The binder covers a patch of short strands and connecting loops on a bacterial lipoyl-binding domain-containing protein. Small alanines and glycines leave the backbone accessible there, alongside valines, prolines and a scattering of charged side chains. The binder is an antibody Fv with a heavy chain (HC) and a light chain (LC), each numbered sequentially rather than by an antibody scheme.

Target sequence: MSEEIKAHITGVVFQIPTKKGDKVGAGDPVIVLESMKMEIPVEAPRAGVVREIRVQEGQTVQEGDTVAVLD

Starting design: VH: EVQLVQSGAEVKKPGESLKISCKGSGYSINDRYVGWVRQMPGKGLEWMGYILPSFSYARYSEKFKVQVTISADKSISTAYLQWSSLKASDTAMYYCARNLNALDPGVDKHVWGQGTLVTVSS VL: DIVMTQTPLSLSVTPGQPASISCRSSQSLFSSVGVYALHWYLQKPGQSPQLLIYEASNRFSGVPDRFSGSGSGTDFTLKISRVEAEDVGVYYCMQALQLPLTFGQGTKVEIK

The two are predicted to dock like this:
Amino acid sequence: MSEEIKAHITGVVFQIPTKKGDKVGAGDPVIVLESMKMEIPVEAPRAGVVREIRVQEGQTVQEGDTVAVLD
Amino acid sequence: EVQLVQSGAEVKKPGESLKISCKGSGYSINDRYVGWVRQMPGKGLEWMGYILPSFSYARYSEKFKVQVTISADKSISTAYLQWSSLKASDTAMYYCARNLNALDPGVDKHVWGQGTLVTVSS
Amino acid sequence: DIVMTQTPLSLSVTPGQPASISCRSSQSLFSSVGVYALHWYLQKPGQSPQLLIYEASNRFSGVPDRFSGSGSGTDFTLKISRVEAEDVGVYYCMQALQLPLTFGQGTKVEIK
């Protein structure tokens, strides 16, 4: 049932609009990356509850890194 | 009351460009998705994609991602669907809709525009 | 992609009689938030679609109580207990569990 949400690009974590326990719909931003001076959301792939946020604002992530876990 | 008002019907020829609009009223700019749905004559509904206006971030159904561009101007609460070169097969009704992917549409409503008929003929 | 299959594709109903429309998904529409992400829309002739039932079984505000939704997992049903002339149109189910959002083919309901 749980699903890892992965960064689809390399970037710096700009904003985290969700927290553990939040309900999200398909396509809702879970974290927001900054890459090439653009704000790029990393979206929930499906509706669910945020189980865990694995990154902090200001952290660099690589494409493919798990940034959150969705139940 | 949230409303979506779409631009008027269009009659175009193959190869022409077109940009149709969907303007929000009573709608907080950029706080929700605006999606686009195609309905070909006599056919069902097809989700084309959406935009999150606050991020200028558009996502497309695989079928449509090279055929159209979805954009927004958040300063005037307006989303757009555009073609660089229309084909006869683009003849359809096009709806914009707020928040189709919402978890709880009883609270965070799905709101549909009135539709824009696009006719492409030689 | 989640495939949504409606049956029947067309219904002709005598006024005052019941109607039932089935929607089947290629995978479960249950979300971990505790709801089925399945919604029913009516598109009346010449109009944009309007929400009837959300999360499988909840009537949207202003929808008459002759409309009801039920189902779970992959199998969902919309029922109209007594069809009226104003109920004519095409009924669609849609899943909102995951992208891409997908609709059933539609069920056209006519009087007679």
């Amino acid at each position: 049932m749980s699903e890892e949400i992965k960064a689809h690009i390399t970037g710096v974590v700009f904003q985290i609009p969700t927290k553990k326990g939040d309900k999200v719909g398909a396509g809702d931003p879970v974290i927001v990356l900054e890459s090439m001076k653009m704000e790029i959301p990393v979206e929930a792939p499906r509706a669910g509850v945020v189980r865990e946020i694995r990154v902090q604002e200001g952290q660099t992530v690589q494409e493919g890194d798990t940034v959150a876990v969705l139940d | 009351e949230v409303q979506l008002v779409q631009s008027g019907a269009e009659v175009k020829k193959p190869g022409e460009s077109l940009k149709i609009s969907c303007k929000g009223s009573g709608y907080s700019i950029n706080d929700r998705y605006v999606g686009w749905v195609r309905q070909m004559p006599g056919k069902g509904l097809e989700w084309m994609g959406y935009i999150l206006p606050s991020f200028s971030y558009a996502r497309y159904s695989e079928k449509f991602k090279v055929q159209v561009t979805i954009s927004a101007d958040k300063s005037i609460s307006t989303a757009y669907l555009q073609w660089s070169s229309l084909k006869a097969s683009d003849t359809a009704m096009y709806y914009c809709a707020r928040n189709l992917n919402a978890l709880d549409p009883g609270v965070d409503k799905h709101v549909w525009g009135q539709g824009t008929l696009v006719t492409v003929s030689s | 992609d989640i495939v949504m299959t409606q049956t029947p594709l067309s219904l002709s109903v005598t006024p005052g009689q019941p109607a039932s429309i089935s929607c089947r998904s290629s995978q479960s529409l249950f979300s971990s938030v505790g709801v089925y992400a399945l919604h029913w829309y009516l598109q009346k002739p010449g109009q944009s679609p309007q929400l009837l039932i959300y999360e499988a079984s909840n009537r949207f505000s202003g929808v008459p109580d002759r409309f009801s939704g039920s189902g779970s997992g992959t199998d969902f049903t919309l029922k109209i207990s007594r069809v009226e002339a104003e109920d004519v149109g095409v009924y669609y189910c849609m899943q909102a569990l995951q992208l891409p959002l997908t609709f059933g083919q539609g069920t056209k309901v006519e009087i007679k």

All the structures and binding outcomes here are computed, not measured. Each step makes one replacement in the reference, meaning the best design so far, and is judged against it.

## Step 1: HC position 103

Q: What does HC Leu103Arg do in CDR-H3?

A: It is predicted to be deleterious. In the reference, the leucine rests against target Lys23, Val24, Gly25 and Ala47. With arginine, the model cannot place the binder reliably, so the new contacts are unknown. A plausible reading is that a long, positive side chain is a poor substitute for a compact hydrophobic one, especially beside the positive target Lys23. Leucine stays.

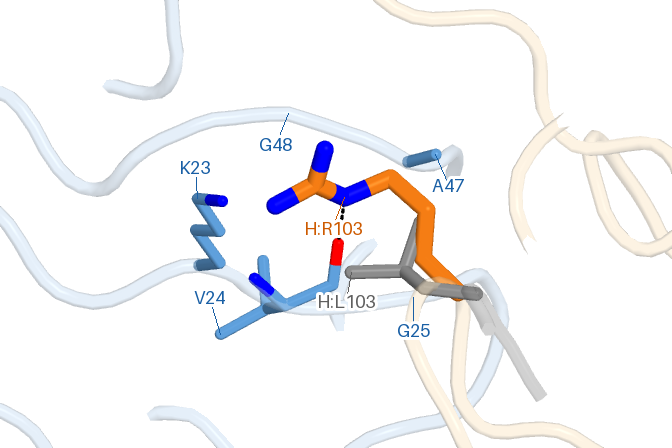
HC Leu103Arg near target Lys23, Val24, Gly25 and Ala47, with the old side chain in gray, the new one in orange and target residues in blue. Dashes in these pictures mark polar contacts in a single prediction; the discussion ignores those that don't recur across predictions.

## Step 2: HC position 101

Q: How does HC Asn101Ile, in the same loop, fare?

A: The variant is a poorer predicted binder. The asparagine forms a hydrogen bond to the backbone of target Ala26, something the hydrocarbon side chain of isoleucine cannot do. No trustworthy complex emerges for the variant, so the cause is an inference: the replacement probably leaves a polar backbone group without its partner. The reference is unchanged.

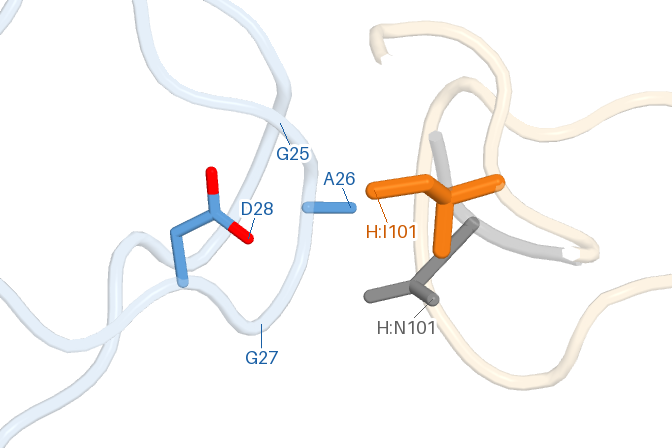
HC Asn101Ile, laid onto the earlier design's pose, beside target Gly25, Ala26, Gly27 and Asp28.

## Step 3: LC position 31

Q: What happens when LC Ser31Asp puts a negative charge in CDR-L1?

A: Predicted binding is weaker. The serine only grazes target Ala47, and where the aspartate would sit is uncertain. So light a contact hardly explains the result. One possibility is that a carboxylate is costly to strip of water beside an alanine, which offers no charge in return. The replacement is dropped.

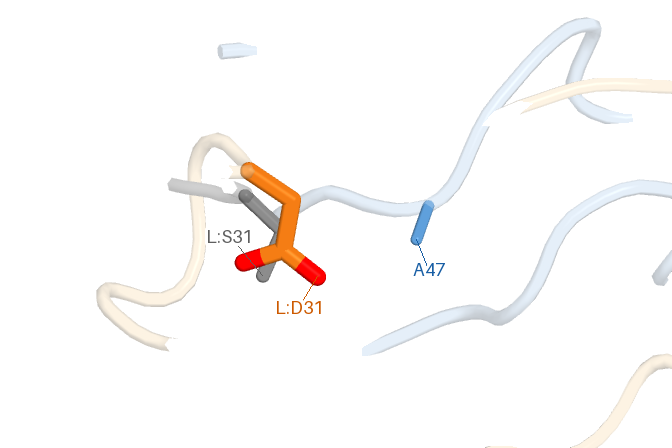
LC Ser31Asp, laid onto the earlier design's pose, next to target Ala47.

## Step 4: LC position 99

Q: How does LC Leu99Val, in CDR-L3, compare with the reference?

A: It is less likely to bind, by the model. The leucine lies against target Ala26, while the valine variant has no dependable binding geometry. Valine is also hydrophobic, but it is shorter and branches closer to the backbone, so it may fail to reach the alanine. The reference keeps its leucine.

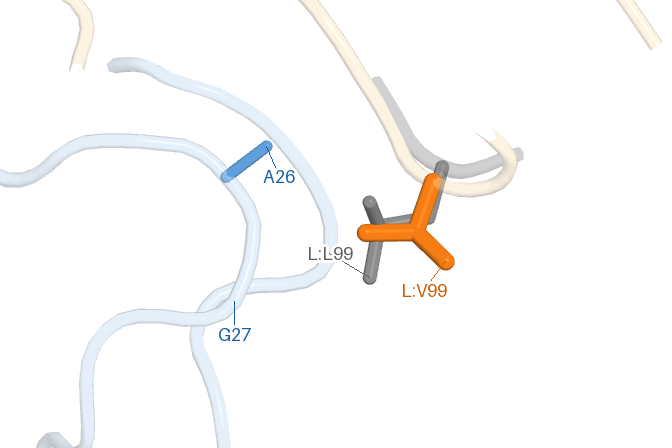
LC Leu99Val with target Ala26 and Gly27.

## Step 5: LC position 99

Q: What about LC Leu99Thr at the same site?

A: This variant is predicted to bind more weakly and is set aside. The model gives no clear arrangement to show what becomes of the leucine's contact with target Ala26. Threonine has roughly the shape of valine, with a hydroxyl in place of one methyl. Together, the two results suggest that a short, branched side chain suits this spot poorly, whether polar or not.

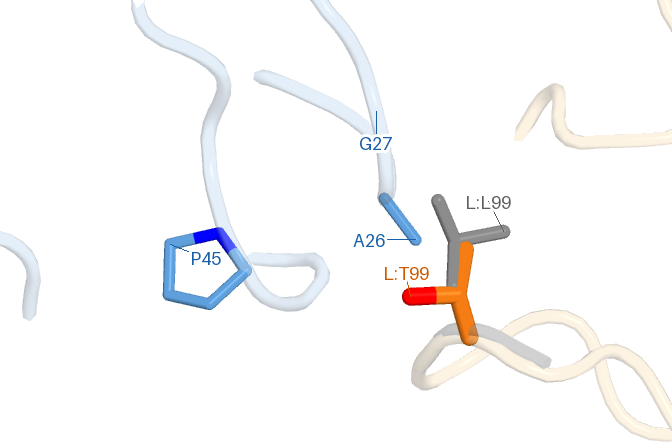
LC Leu99Thr with target Ala26, Gly27 and Pro45.

## Step 6: LC position 32

Q: What is the effect of LC Ser32Trp in CDR-L1?

A: The replacement is predicted to be deleterious. The serine hydrogen-bonds to the backbones of target Val49 and Asp71 and also nestles against Asp71, the last residue of the target chain. The tryptophan variant cannot be positioned with confidence. Its large ring system probably cannot reproduce those bonds and may crowd the site. Serine remains.

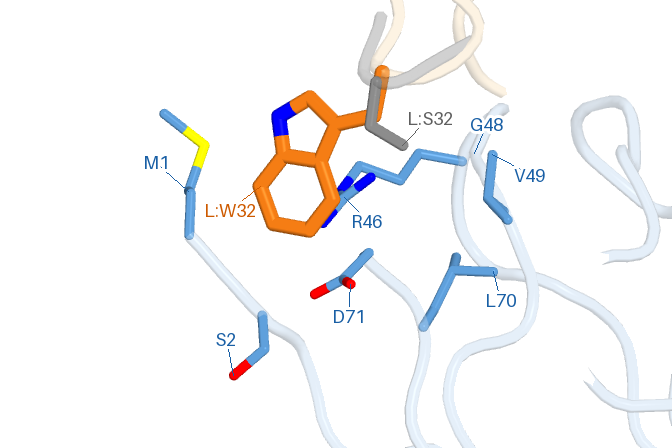
LC Ser32Trp among target residues including Gly48, Val49, Leu70 and Asp71.

## Step 7: LC position 99

Q: How does a long, charged side chain fare in CDR-L3, with LC Leu99Lys?

A: It makes a poorer predicted binder, again without a reliable complex to inspect. Lysine has the length that valine and threonine lack, so reach alone seems insufficient. The nonpolar methyl group of target Ala26 appears to favor leucine's combination of length, shape and hydrophobicity. The starting design is still the reference.

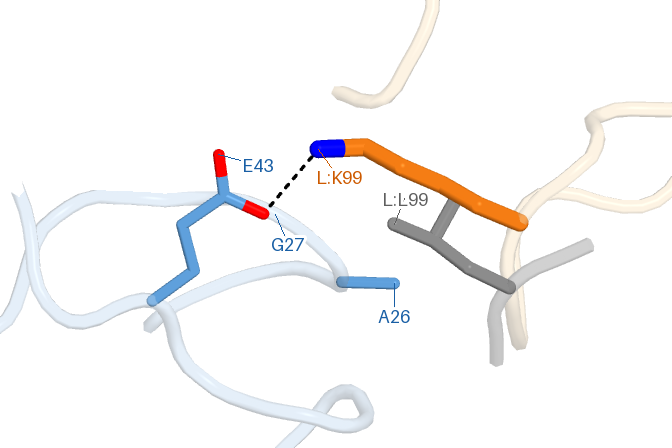
LC Leu99Lys with target Ala26, Gly27 and Glu43.

## Step 8: LC position 97

Q: What does LC Leu97Tyr do in CDR-L3?

A: The variant is predicted to bind far more tightly. The leucine engages target Ala47 through a hydrogen bond between their backbones. Tyrosine keeps that bond and also settles against target Arg46. Aromatic rings are good partners for arginine, offering a broad face to its chain and flat charged group, and this added contact probably drives the gain.

The surrounding contacts shift too. LC Glu55 gains a salt bridge with target Lys23, and LC Val33 meets target Asp71. LC Ser32 loses its hydrogen bonds to target Val49 and Asp71 along with its packing on Asp71, so those interactions appear dispensable here. The design with LC Tyr97 becomes the reference.

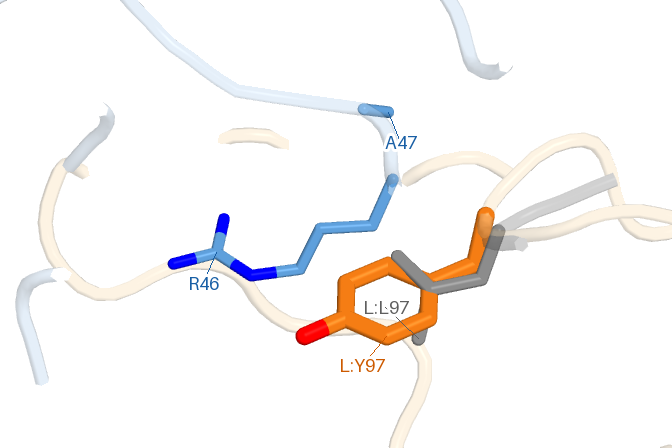
LC Leu97Tyr with target Arg46 and Ala47.

## Step 9: HC position 55

Q: What follows from HC Phe55Lys in CDR-H2?

A: Predicted binding is much weaker. The phenylalanine covers target Val32, Glu39 and Pro41, whereas lysine makes a hydrogen bond to target Gln15. Elsewhere, target Lys23 gains a contact with HC Leu103 but loses its salt bridge to LC Glu55. The new hydrogen bond seems poor compensation for a ring spread over a largely nonpolar patch. Phenylalanine is retained.

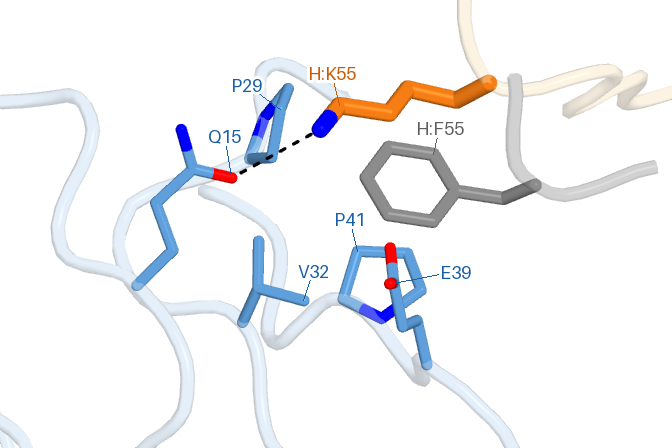
HC Phe55Lys with target Gln15, Val32, Glu39 and Pro41.

## Step 10: HC position 101

Q: What comes of exchanging an amide for an acid in CDR-H3, with HC Asn101Asp?

A: The change is predicted to be strongly deleterious. In the current reference, the asparagine hydrogen-bonds to both the backbone of target Ala26 and the side chain of target Asp28. Aspartate has nearly the same shape, but it lacks the amide's hydrogen bond donor and brings a negative charge close to Asp28. Lost bonding and repulsion probably both contribute. With the isoleucine result, this points to a need for an uncharged donor, and asparagine stays.

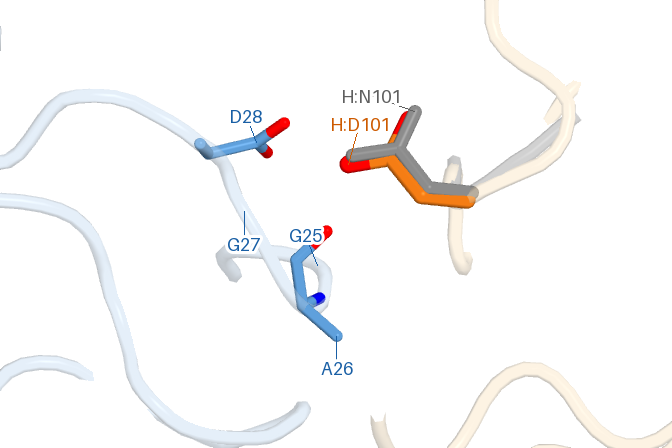
HC Asn101Asp with target Gly25, Ala26, Gly27 and Asp28.

## Step 11: HC position 55

Q: How does the uncharged replacement HC Phe55Gln fare in CDR-H2?

A: It gives a far poorer predicted binder and is not kept. Where the ring lies across target Val32, Glu39 and Pro41, glutamine merely brushes Val32 and Glu39. HC Leu103 again picks up target Lys23, and this time the LC Glu55 salt bridge survives. Since glutamine and lysine both carry a large penalty, the missing hydrophobic ring is a likelier common cause than charge.

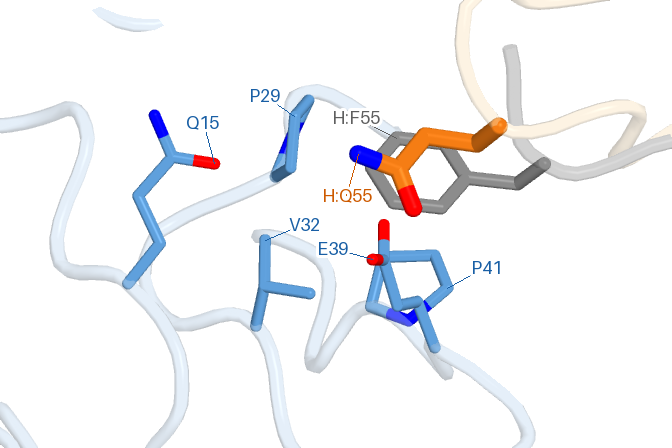
HC Phe55Gln with target Pro29, Val32, Glu39 and Pro41.

## Step 12: LC position 31

Q: What is the effect of LC Ser31Val in CDR-L1?

A: It is predicted to be beneficial. In the reference, the serine only skims target Arg46, Ala47, Gly48 and Asp71. Valine sits properly against Ala47 and Gly48. Meanwhile HC Leu103 gains contact with target Lys23, and LC Val33 lets go of target Val49 and Asp71.

An alanine and a glycine present a low, uncharged surface that plausibly suits a small hydrophobic group. That would also fit the result with aspartate at this position. LC Val31 joins LC Tyr97 in the reference.

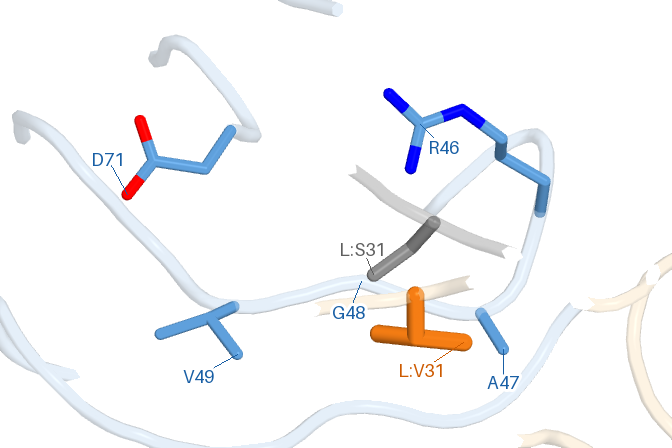
LC Ser31Val with target Arg46, Ala47, Gly48, Val49 and Asp71.

## Step 13: HC position 103

Q: What happens when HC Leu103Ile moves a side-chain branch in CDR-H3?

A: The replacement is predicted to be about neutral. Isoleucine touches target Lys23 and Ala47 just as leucine does, although HC Tyr33 no longer leans on target Asp28. Set beside the arginine result, this suggests that a medium-sized hydrophobic side chain matters more here than its exact branching. The reference keeps leucine.

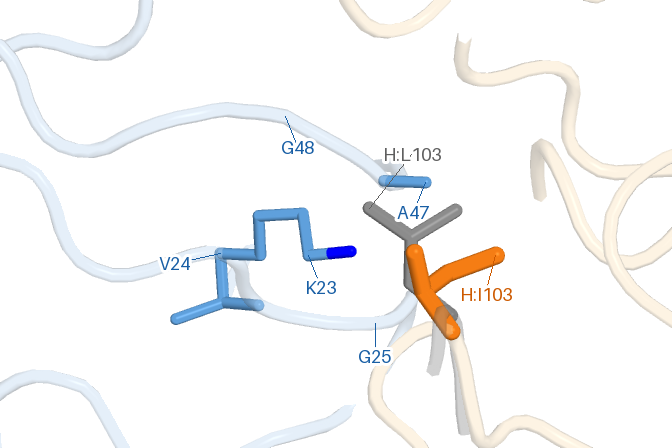
HC Leu103Ile with target Lys23, Ala47 and Gly48.

## Step 14: LC position 98

Q: How does LC Gln98Val, in CDR-L3, compare with the reference?

A: Predicted binding is stronger. The glutamine makes only glancing contact with target Ala26, Pro45 and Arg46, while valine presses against Arg46, which LC Tyr97 also contacts. A compact, less flexible side chain may fit better against the nonpolar stretch of that arginine.

Farther away, HC Phe55 gains contact with target Pro29. HC Tyr33 loses its hydrogen bond to the backbone of target Gly27 and its packing against Gly27 and Asp28, so the effect may not be purely local. LC Val98 is carried into the reference.

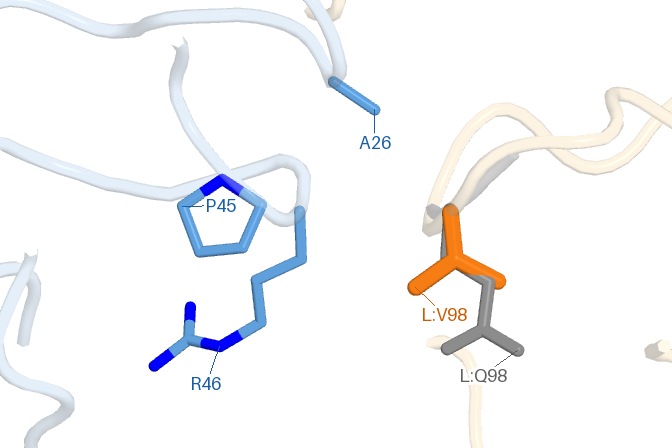
LC Gln98Val with target Ala26, Pro45 and Arg46.

## Step 15: HC position 59

Q: What does HC Arg59Lys do in CDR-H2?

A: Predicted binding is essentially unchanged. Arginine forms a salt bridge with target Glu43, and so does lysine. Either positive group seems adequate, although without an uncharged variant the value of the bridge itself is untested. Arginine stays.

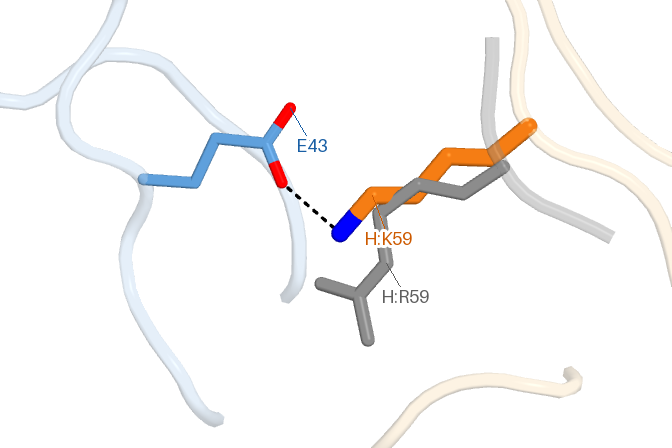
HC Arg59Lys with target Glu43.

## The overall best design

The best design carries LC Ser31Val/Leu97Tyr/Gln98Val with an unchanged HC. It is a far better predicted binder than the start, and its interface is modelled with confidence.

Final sequence: VH: EVQLVQSGAEVKKPGESLKISCKGSGYSINDRYVGWVRQMPGKGLEWMGYILPSFSYARYSEKFKVQVTISADKSISTAYLQWSSLKASDTAMYYCARNLNALDPGVDKHVWGQGTLVTVSS VL: DIVMTQTPLSLSVTPGQPASISCRSSQSLFVSVGVYALHWYLQKPGQSPQLLIYEASNRFSGVPDRFSGSGSGTDFTLKISRVEAEDVGVYYCMQAYVLPLTFGQGTKVEIK

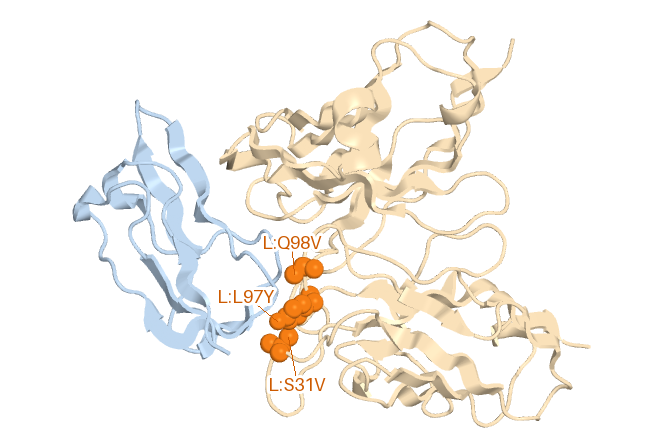
The whole final complex, with the target in pale blue, the binder in pale orange and the side chains of LC Ser31Val/Leu97Tyr/Gln98Val as orange spheres.

## What this target wants

The predictions favor close packing along target Arg46, Ala47 and Gly48. Tyrosine at LC 97 gives the largest predicted gain, contacting Arg46 while keeping a backbone hydrogen bond to Ala47. Compact hydrophobic valines add to it, at LC 98 against Arg46 and at LC 31 against Ala47 and Gly48.

They also favor keeping the other hydrophobic contacts: the ring of HC Phe55 over target Pro29, Val32, Glu39 and Pro41, leucine at LC 99 against target Ala26, and leucine or isoleucine at HC 103 by target Lys23 and Ala47.

Among polar contacts, the model prefers asparagine at HC 101 for target Ala26 and Asp28, and accepts arginine or lysine at HC 59 opposite target Glu43. In the final complex, HC Asp104 and LC Glu55 pair with target Lys23, HC Tyr50 and Tyr57 meet target Glu43, and HC Leu52 rests on target Pro29, though none of these binder positions is varied.

The changes to avoid, by these predictions, are like charges near target Asp28 or Lys23, polar side chains in place of HC Phe55, a nonpolar one at HC 101, shorter or charged ones at LC 99, an acid at LC 31 and a bulky tryptophan at LC 32.